# Building a better minibinder for a GNAT family protein

The target is a GNAT family protein from Hoeflea; the sequence shown may be one domain of it.

Target sequence: MAIVLDPPSLMTTERLTLRLPALTDARQLYDGYISKPEVPKYMSWVAHTDIGQTVGFLTHLISAFEQKTNFEYVIEITENSGAAIGMIGMHPLRNGVGFGYVIAPPYWNQGIASEALKHLVDWSLKQKGVFRAQAHCDTENPASARVMEKAGMSFEGVLRRYFVHPNISDEPRDSLMYAKAK

Starting minibinder, 63 residues: RFLEDFDPDNEDDIYRLGELIARAKRNGEDPEDVFDEFIRRGNPRARRLFRSFREGYRRYRRR

Folding the sequences together gives this model.
């Protein structure tokens, strides 16, 4: 049974605002990255081919947050309010929290993913029942490994045939597991 | 209502859809029930659009 979390609907970091997704984000997310196959290459979803799929996706994320089953935030640069530049998710697990994130290509290599991830990792480890924060990435995705390291997570090992990235293959691929424990 | 002429690029239309979904949830309904209503009662354009909304919503519910 997964732990119960009650994260705030809004969090801020040095430069970032992490907020609830809204259906009005659909055009920005669709045009910015969700419809571009190269962006979700290492994610668990197939690139959207129609903005309606993005509206439905956002409907799901909003409902999951309200039901406390999965917590996805839109990432904004605080000084540029309203510009959705990525997303970061927090998934309750039995004794911890798992994380996933995606950043729109113009904003890569600016420390944005690591800043957002560090914030949520640190927040989650203060919550009752959370003993570990974890994330994984494909072994061929070293940029994501560096993000997790910069967020204060430590490498724990290779999980063979662990995860399917449908934009690459229908077969499971090897993953690098990272975690921070308390 | 306005959803026969719904435009996903019109922020007011999208905002209003969000309000309809929120109201349905307060009444104990699932967001899919809103999509299904428009699929059932809408003109051909609305049906195609709301089927796409439903597809996107369903794809991720169990993930």
């Amino acid at each position: 049974m997964a732990i119960v979390l009650d994260p705030p609907s809004l969090m801020t970091t040095e430069r970032l605002t992490l907020r609830l997704p809204a259906l009005t984000d659909a055009r920005q997310l669709y045009d910015g990255y969700i419809s571009k196959p190269e962006v979700p290459k290492y994610m668990s979803w197939v690139a959207h081919t129609d903005i309606g799929q993005t509206v439905g996706f956002l409907t799901h994320l909003i409902s999951a947050f309200e039901q406390k089953t999965n917590f996805e935030y839109v990432i904004e640069i605080t000084e540029n309010s309203g510009a959705a530049i990525g997303m970061i998710g927090m998934h309750p697990l039995r004794n911890g929290v798992g994380f996933g994130y995606v950043i729109a290509p113009p904003y890569w290599n600016q420390g944005i993913a690591s800043e957002a991830l560090k914030h949520l990792v640190d927040w989650s480890l203060k919550q009752k029942g959370v003993f570990r924060a974890q994330a994984h990435c494909d072994t061929e995705n070293p940029a994501s490994a560096r993000v997790m390291e910069k967020a204060g997570m430590s490498f724990e090992g290779v999980l063979r045939r662990y995860f399917v990235h449908p934009n690459i293959s229908d077969e499971p691929r090897d993953s690098l597991m990272y975690a921070k424990a308390k | 209502r306005f959803l026969e002429d719904f435009d996903p690029d019109n922020e007011d239309d999208i905002y209003r859809l969000g309000e309809l979904i929120a109201r349905a949830k307060r009444n104990g309904e699932d967001p899919e029930d809103v999509f299904d209503e428009f699929i059932r009662r809408g003109n051909p354009r609305a049906r195609r659009l709301f089927r796409s909304f439903r597809e996107g919503y369903r794809r991720y519910r169990r993930r």

Every structure and outcome in these notes was computed, and none was measured in an experiment.

## I14L/G56K

The first candidate made two changes to the binder. I14, in helix 1, packed against L23 and T24 of the target. G56, in helix 3, made only marginal contact with the target's Q53, G56 and F57. The candidate put leucine at 14 and lysine at 56.

Our calculations indicated that I14L/G56K strongly disfavored complex formation with the target, so the starting design remained the incumbent. No reliable bound arrangement emerged, so the new contacts could not be read. One possible reason is that lysine put a long, charged chain where glycine had almost none, but the pair leaves each change's share unknown.

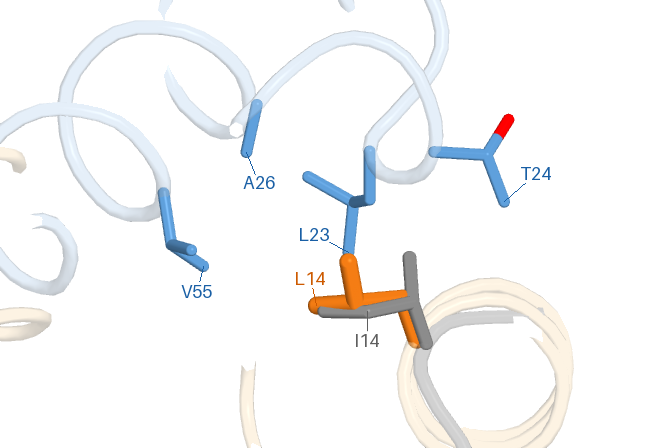
Close-up of I14L, with the old side chain in gray, the new one in orange and target residues L23, T24, A26 and V55 in blue. The close-ups each come from a single predicted structure, whose polar contacts are dashed; the text follows the consensus of the predictions, so the two can differ.

## Y57W/Y60D

Both changes replaced a binder tyrosine. Y57, in helix 3, packed on the target's G56, T59 and H60. Y60, in the loop that follows, packed on W45, F57 and H60, hydrogen-bonded to H48, and made a backbone hydrogen bond to H60. The candidate carried tryptophan at 57 and aspartate at 60.

Under Y57W/Y60D, the interface was predicted to become far weaker, and the incumbent stayed. The model could not place this candidate with confidence. Aspartate lacks the aromatic ring that had packed on the target, which may have contributed; the effect of Y57W alone cannot be separated.

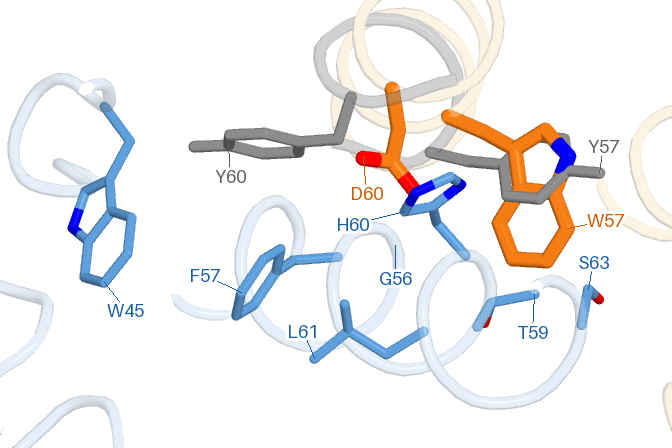
Close-up of Y57W and Y60D laid onto the earlier design's pose, with target residues including W45, F57, T59 and H60.

## E55D/R63L

E55, in helix 3, hydrogen-bonded to the target's Q53 and packed against it. R63, the binder's last residue, had no steady partner on the target. This candidate shortened E55 to aspartate and replaced R63 with leucine.

The E55D/R63L variant's predicted binding to the target roughly paralleled the incumbent's, and the changes were not carried forward. D55 kept the hydrogen bond to Q53 but lost the packing, while L63 still found no steady contact. Aspartate has the same charge as glutamate on a shorter chain, which probably explains why the polar contact survived.

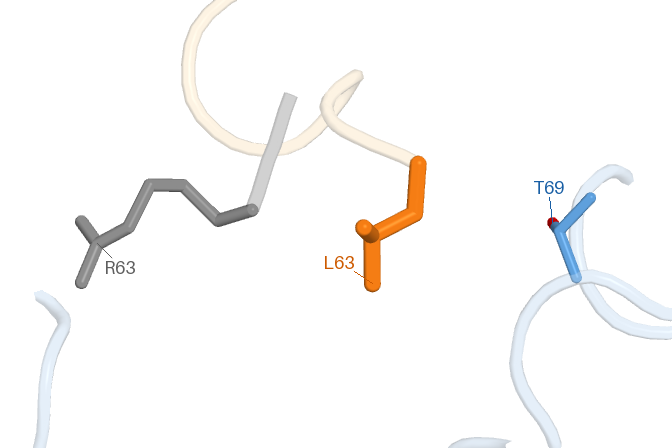
Close-up of R63L, with the old binder laid onto the new pose and target residue T69 drawn.

## D5E

This candidate made a single change. D5 lay in the loop before helix 1, without a steady contact to the target, and became glutamate.

In silico, D5E was not expected to alter affinity for the target appreciably, and the incumbent was kept. E5 made no steady contact either. The binder's E55 no longer packed on target Q53, a small loss that did not visibly move the prediction. Keeping the same charge at a site away from the interface would be expected to matter little.

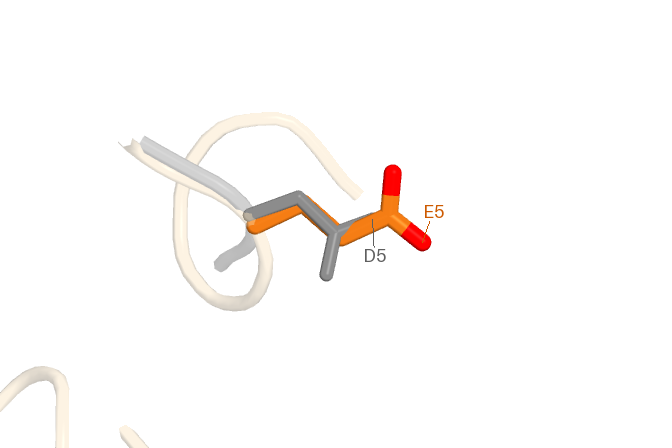
Close-up of D5E, where no target residue is close enough to be drawn.

## F53L/Y57V

Here two aromatic residues of helix 3 were replaced together. F53 packed on the target's G52 and V55, and Y57 on its G56, T59 and H60. The candidate had leucine at 53 and valine at 57.

By calculation, F53L/Y57V appeared to compromise binding severely, so neither change was kept. The predicted complex was too uncertain for its contacts to be read. Both replacements are apolar but lack an aromatic ring, and the lost ring surface may have hurt; which position mattered more is unresolved.

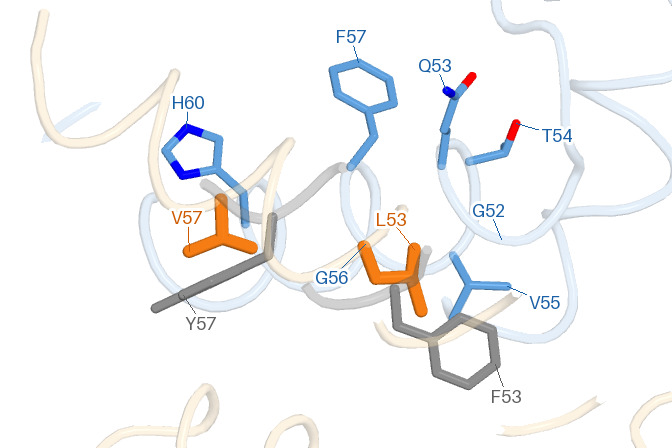
Close-up of F53L and Y57V laid onto the earlier design's pose, with target residues including G52, V55, G56 and H60.

## F53H/Y57N

The same two positions were changed again. F53 still packed on the target's G52 and V55, and Y57 on G56, T59 and H60. This time the replacements were histidine at 53 and asparagine at 57.

Our calculations indicated that F53H/Y57N strongly disfavored complex formation with the target, and the incumbent stood. Once more, no trustworthy interface was predicted. Both new side chains are more polar than phenylalanine, a plausible handicap where the old residues had packed, though the two effects remain entangled.

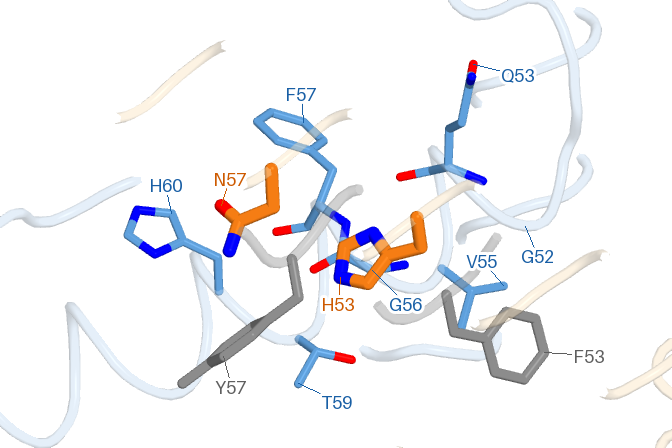
Close-up of F53H and Y57N laid onto the earlier design's pose, with target residues including G52, V55, T59 and H60.

## Y15V/L49T

Neither residue changed here had a steady contact with the target: Y15 in helix 1 and L49 in helix 3. The candidate carried valine at 15 and threonine at 49.

Under Y15V/L49T, the interface was predicted to become stronger, and this candidate became the new incumbent. The binder shifted on the target. V15 now packed on L23, E11 formed a salt bridge with R27, and R26 formed one with E66. I14 moved from L23 to V55, while P8 lost I51 and D9 lost its salt bridge with R27. The smaller valine may have allowed a closer fit, but T49 still touched nothing steadily, and its share is unknown.

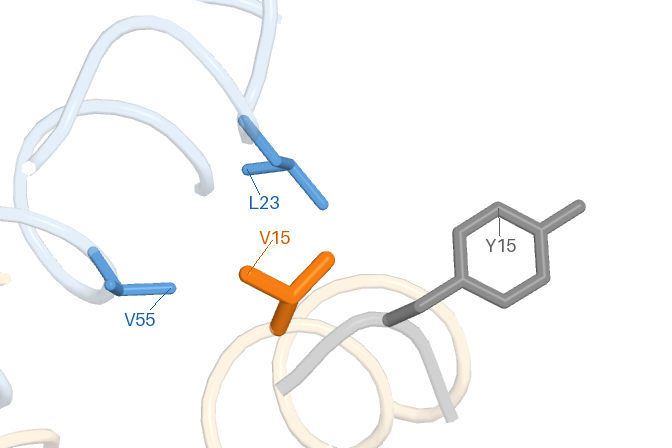
Close-up of Y15V, with the old binder laid onto the new pose and target residues L23 and V55 drawn.

## I21R/F53L

From the new incumbent, this candidate changed one residue in each of two helices. I21, in helix 1, packed on the target's T59. After the shift, F53 in helix 3 packed on V55, G56 and T59. They became arginine and leucine respectively.

The I21R/F53L variant's predicted binding fell far below the incumbent's, and the changes were dropped. No dependable pose came with it. Arginine put a charge where an apolar side chain had packed, a likely cost, although F53L was present too.

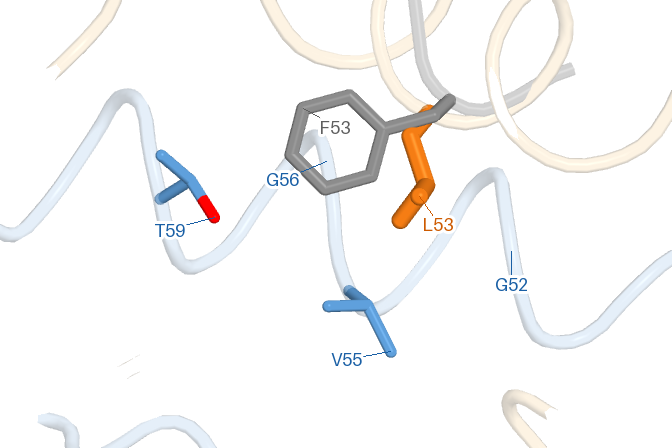
Close-up of F53L, with target residues G52, V55, G56 and T59.

## V15I

A single change returned to position 15 in helix 1, where the incumbent's valine packed on target L23. The candidate had isoleucine there.

In silico, V15I was expected to raise affinity for the target, and it was carried forward. I15 packed on both L23 and T24, although the binder's E55 lost its hydrogen bond to Q53. Isoleucine is slightly larger than valine and equally apolar, so the extra packing probably accounts for the gain.

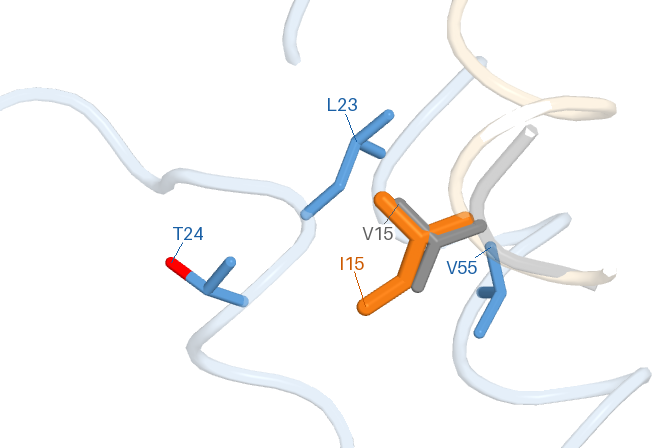
Close-up of V15I, with target residues L23, T24 and V55.

## I21H/G56F

I21 packed on the target's T59, and G56 made slight contact with Q53, G56 and F57. This candidate placed histidine at 21 and phenylalanine at 56.

By calculation, I21H/G56F appeared to compromise binding severely, and the incumbent was retained. Its bound pose could not be trusted. Phenylalanine is far bulkier than glycine, so crowding at 56 is one possible cause; the more polar histidine at 21 is another.

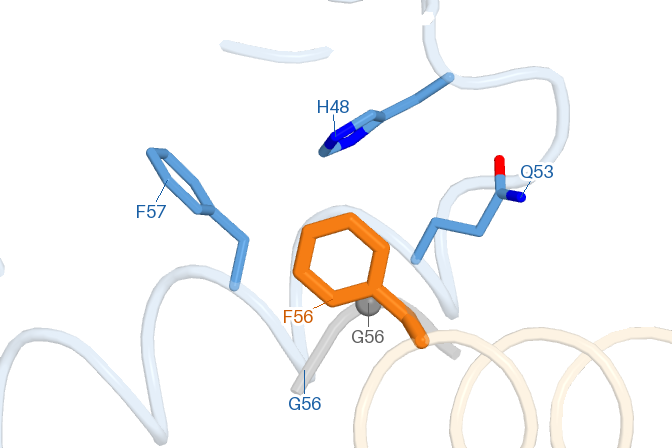
Close-up of G56F, with target residues H48, Q53, G56 and F57.

## F53N

This candidate changed position 53 alone. F53 packed on the target's V55, G56 and T59, and asparagine took its place.

Our calculations indicated that F53N strongly disfavored complex formation with the target, so phenylalanine stayed. The new contacts could not be resolved with confidence. With no second change to share the blame, the result points to position 53 itself: a small polar side chain appears to be a poor substitute for an apolar one here.

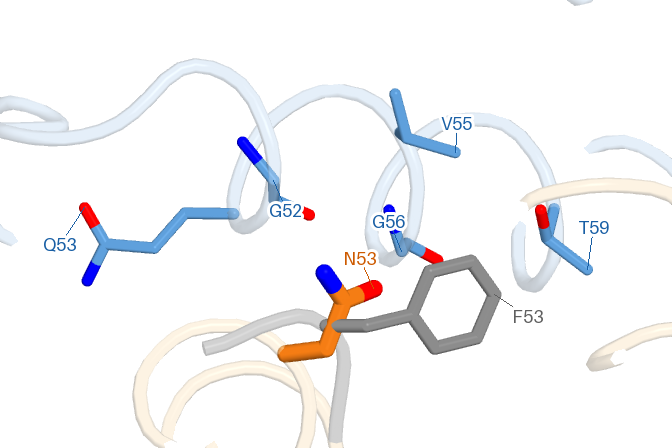
Close-up of F53N, with target residues G52, Q53, V55, G56 and T59.

## A22L/F53V

A22, in helix 1, only grazed the target's T59 and S63. F53 packed on V55, G56 and T59. The candidate enlarged the first to leucine and reduced the second to valine.

Under A22L/F53V, the interface was predicted to become stronger, and both changes entered the incumbent. L22 packed on L23, T59, I62 and S63. V53 packed on G52 instead of its former partners, S52 gained packing on G52, and E55 regained its hydrogen bond to Q53. Leucine's larger apolar surface is a likely contributor, but F53V was not tested separately.

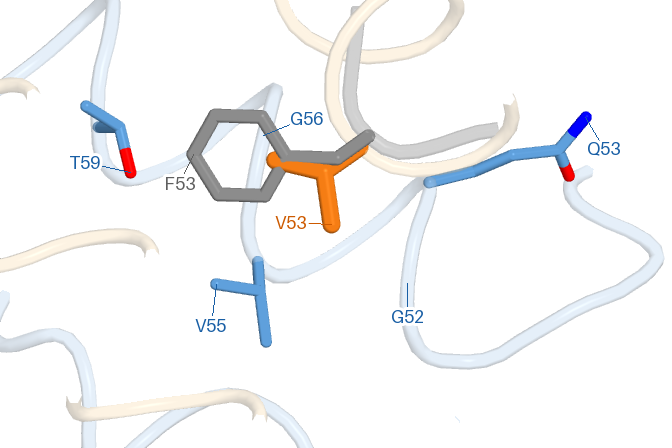
Close-up of F53V, with target residues G52, Q53, V55, G56 and T59.

## I14V/G56I

I14 now packed on the target's V55, and G56 still had only slight contact with Q53, G56 and F57. This candidate had valine at 14 and isoleucine at 56.

The I14V/G56I variant's predicted binding fell far below the incumbent's, and it was set aside. The contacts at the changed positions do not explain this: V14 packed on I51 and V55, and I56 on Q53, G56 and F57. However, the pose shifted, L22 lost S63, and S52 lost both its hydrogen bond to D50 and its packing on G52. Added bulk at 56 may have forced that shift.

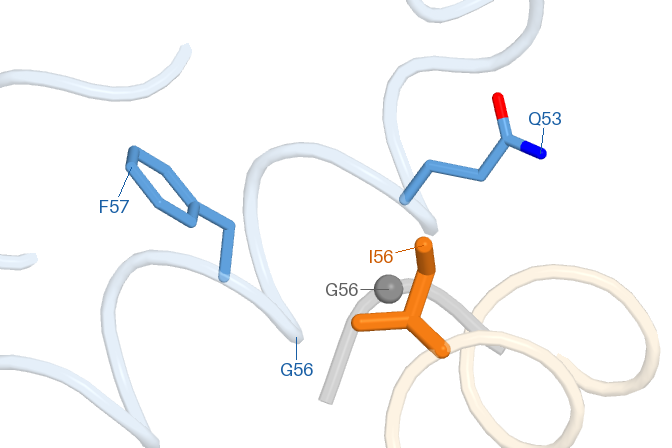
Close-up of G56I, with target residues Q53, G56 and F57.

## E11D/K25I

E11, in helix 1, packed on the target's R27 and I51 and formed a salt bridge with R27. K25, farther along that helix, made only light contact with S63 and Q67. The candidate had aspartate at 11 and isoleucine at 25.

In silico, E11D/K25I was not expected to alter affinity for the target appreciably, and the incumbent remained. D11 kept the salt bridge but not the packing, and I25 touched S63 and Q67 as lightly as lysine had. The retained negative charge at 11 probably helped to hold the prediction level.

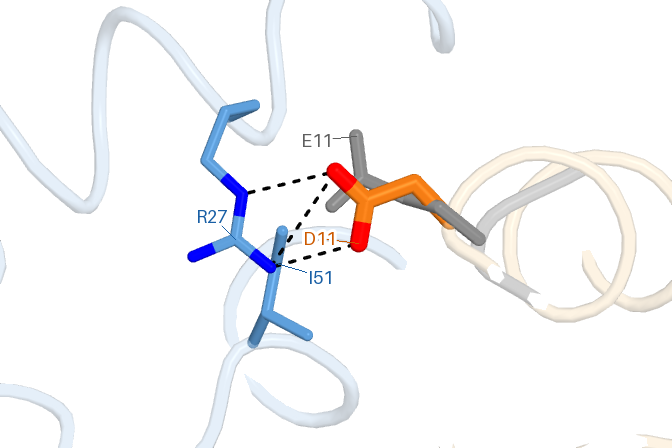
Close-up of E11D, with target residues R27 and I51.

## E11G/R63Q

E11 again started with its salt bridge to R27 and its packing on R27 and I51. R63 merely brushed the target's S44. They became glycine and glutamine.

By calculation, E11G/R63Q appeared to compromise binding, and the incumbent was kept. G11 had no steady contact, while Q63 brushed S44 just as R63 had. Losing the charged side chain at 11 is the likelier reason, though the pair does not prove it.

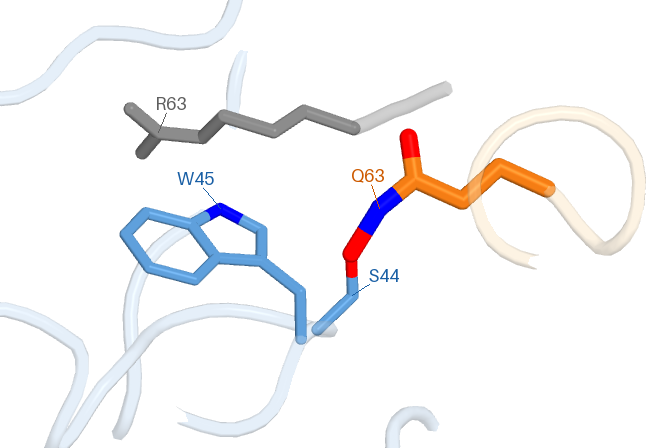
Close-up of R63Q, with the old binder laid onto the new pose and target residues S44 and W45 drawn.

## The best design and what this target wants

The best design overall was the A22L/F53V candidate, which differs from the start by Y15I, A22L, L49T and F53V. It was predicted to bind far better than the starting design.

Final sequence: RFLEDFDPDNEDDIIRLGELILRAKRNGEDPEDVFDEFIRRGNPRARRTFRSVREGYRRYRRR

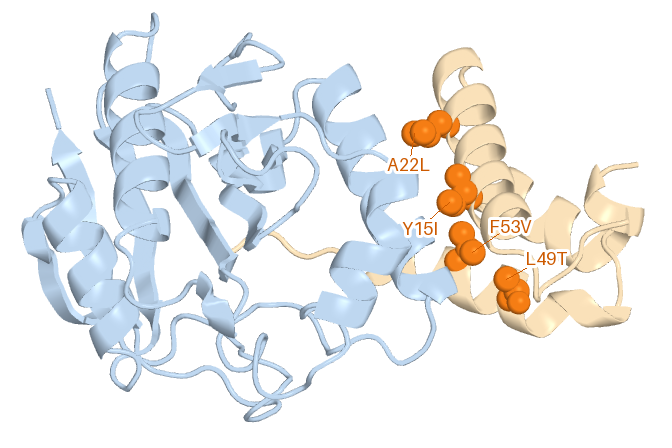
The whole final complex, with the target in pale blue, the binder in pale orange and the side chains that differ from the start as orange spheres.

The predictions favor an apolar face on helix 1 of the binder. Isoleucine at 15 has the clearest support, since it improved on valine as a single change; it packs on the target's L23 and T24. Leucine at 22 reaches L23, T59, I62 and S63, but arrived together with F53V. Isoleucine at 14 and 21 is best kept: every replacement tried there did far worse, always alongside another change.

Charge belongs around that face. An acidic residue at 11 suits the target's R27, and R26 pairs with E66. Aspartate at 11 was tolerated, whereas glycine came with a weaker prediction.

On helix 3, position 53 wants an apolar side chain. Valine worked alongside A22L, and asparagine failed alone; leucine failed only in pairs, so it is not ruled out. Y57 and Y60 are best left as tyrosines, packing around the target's F57, T59 and H60, although their replacements were never tested singly. An acidic residue at 55 can hydrogen-bond to Q53.

The predictions also advise against adding bulk at G56: lysine, phenylalanine and isoleucine all accompanied large losses, though never alone. Changes at D5 and R63, far from steady contacts, offer little to gain.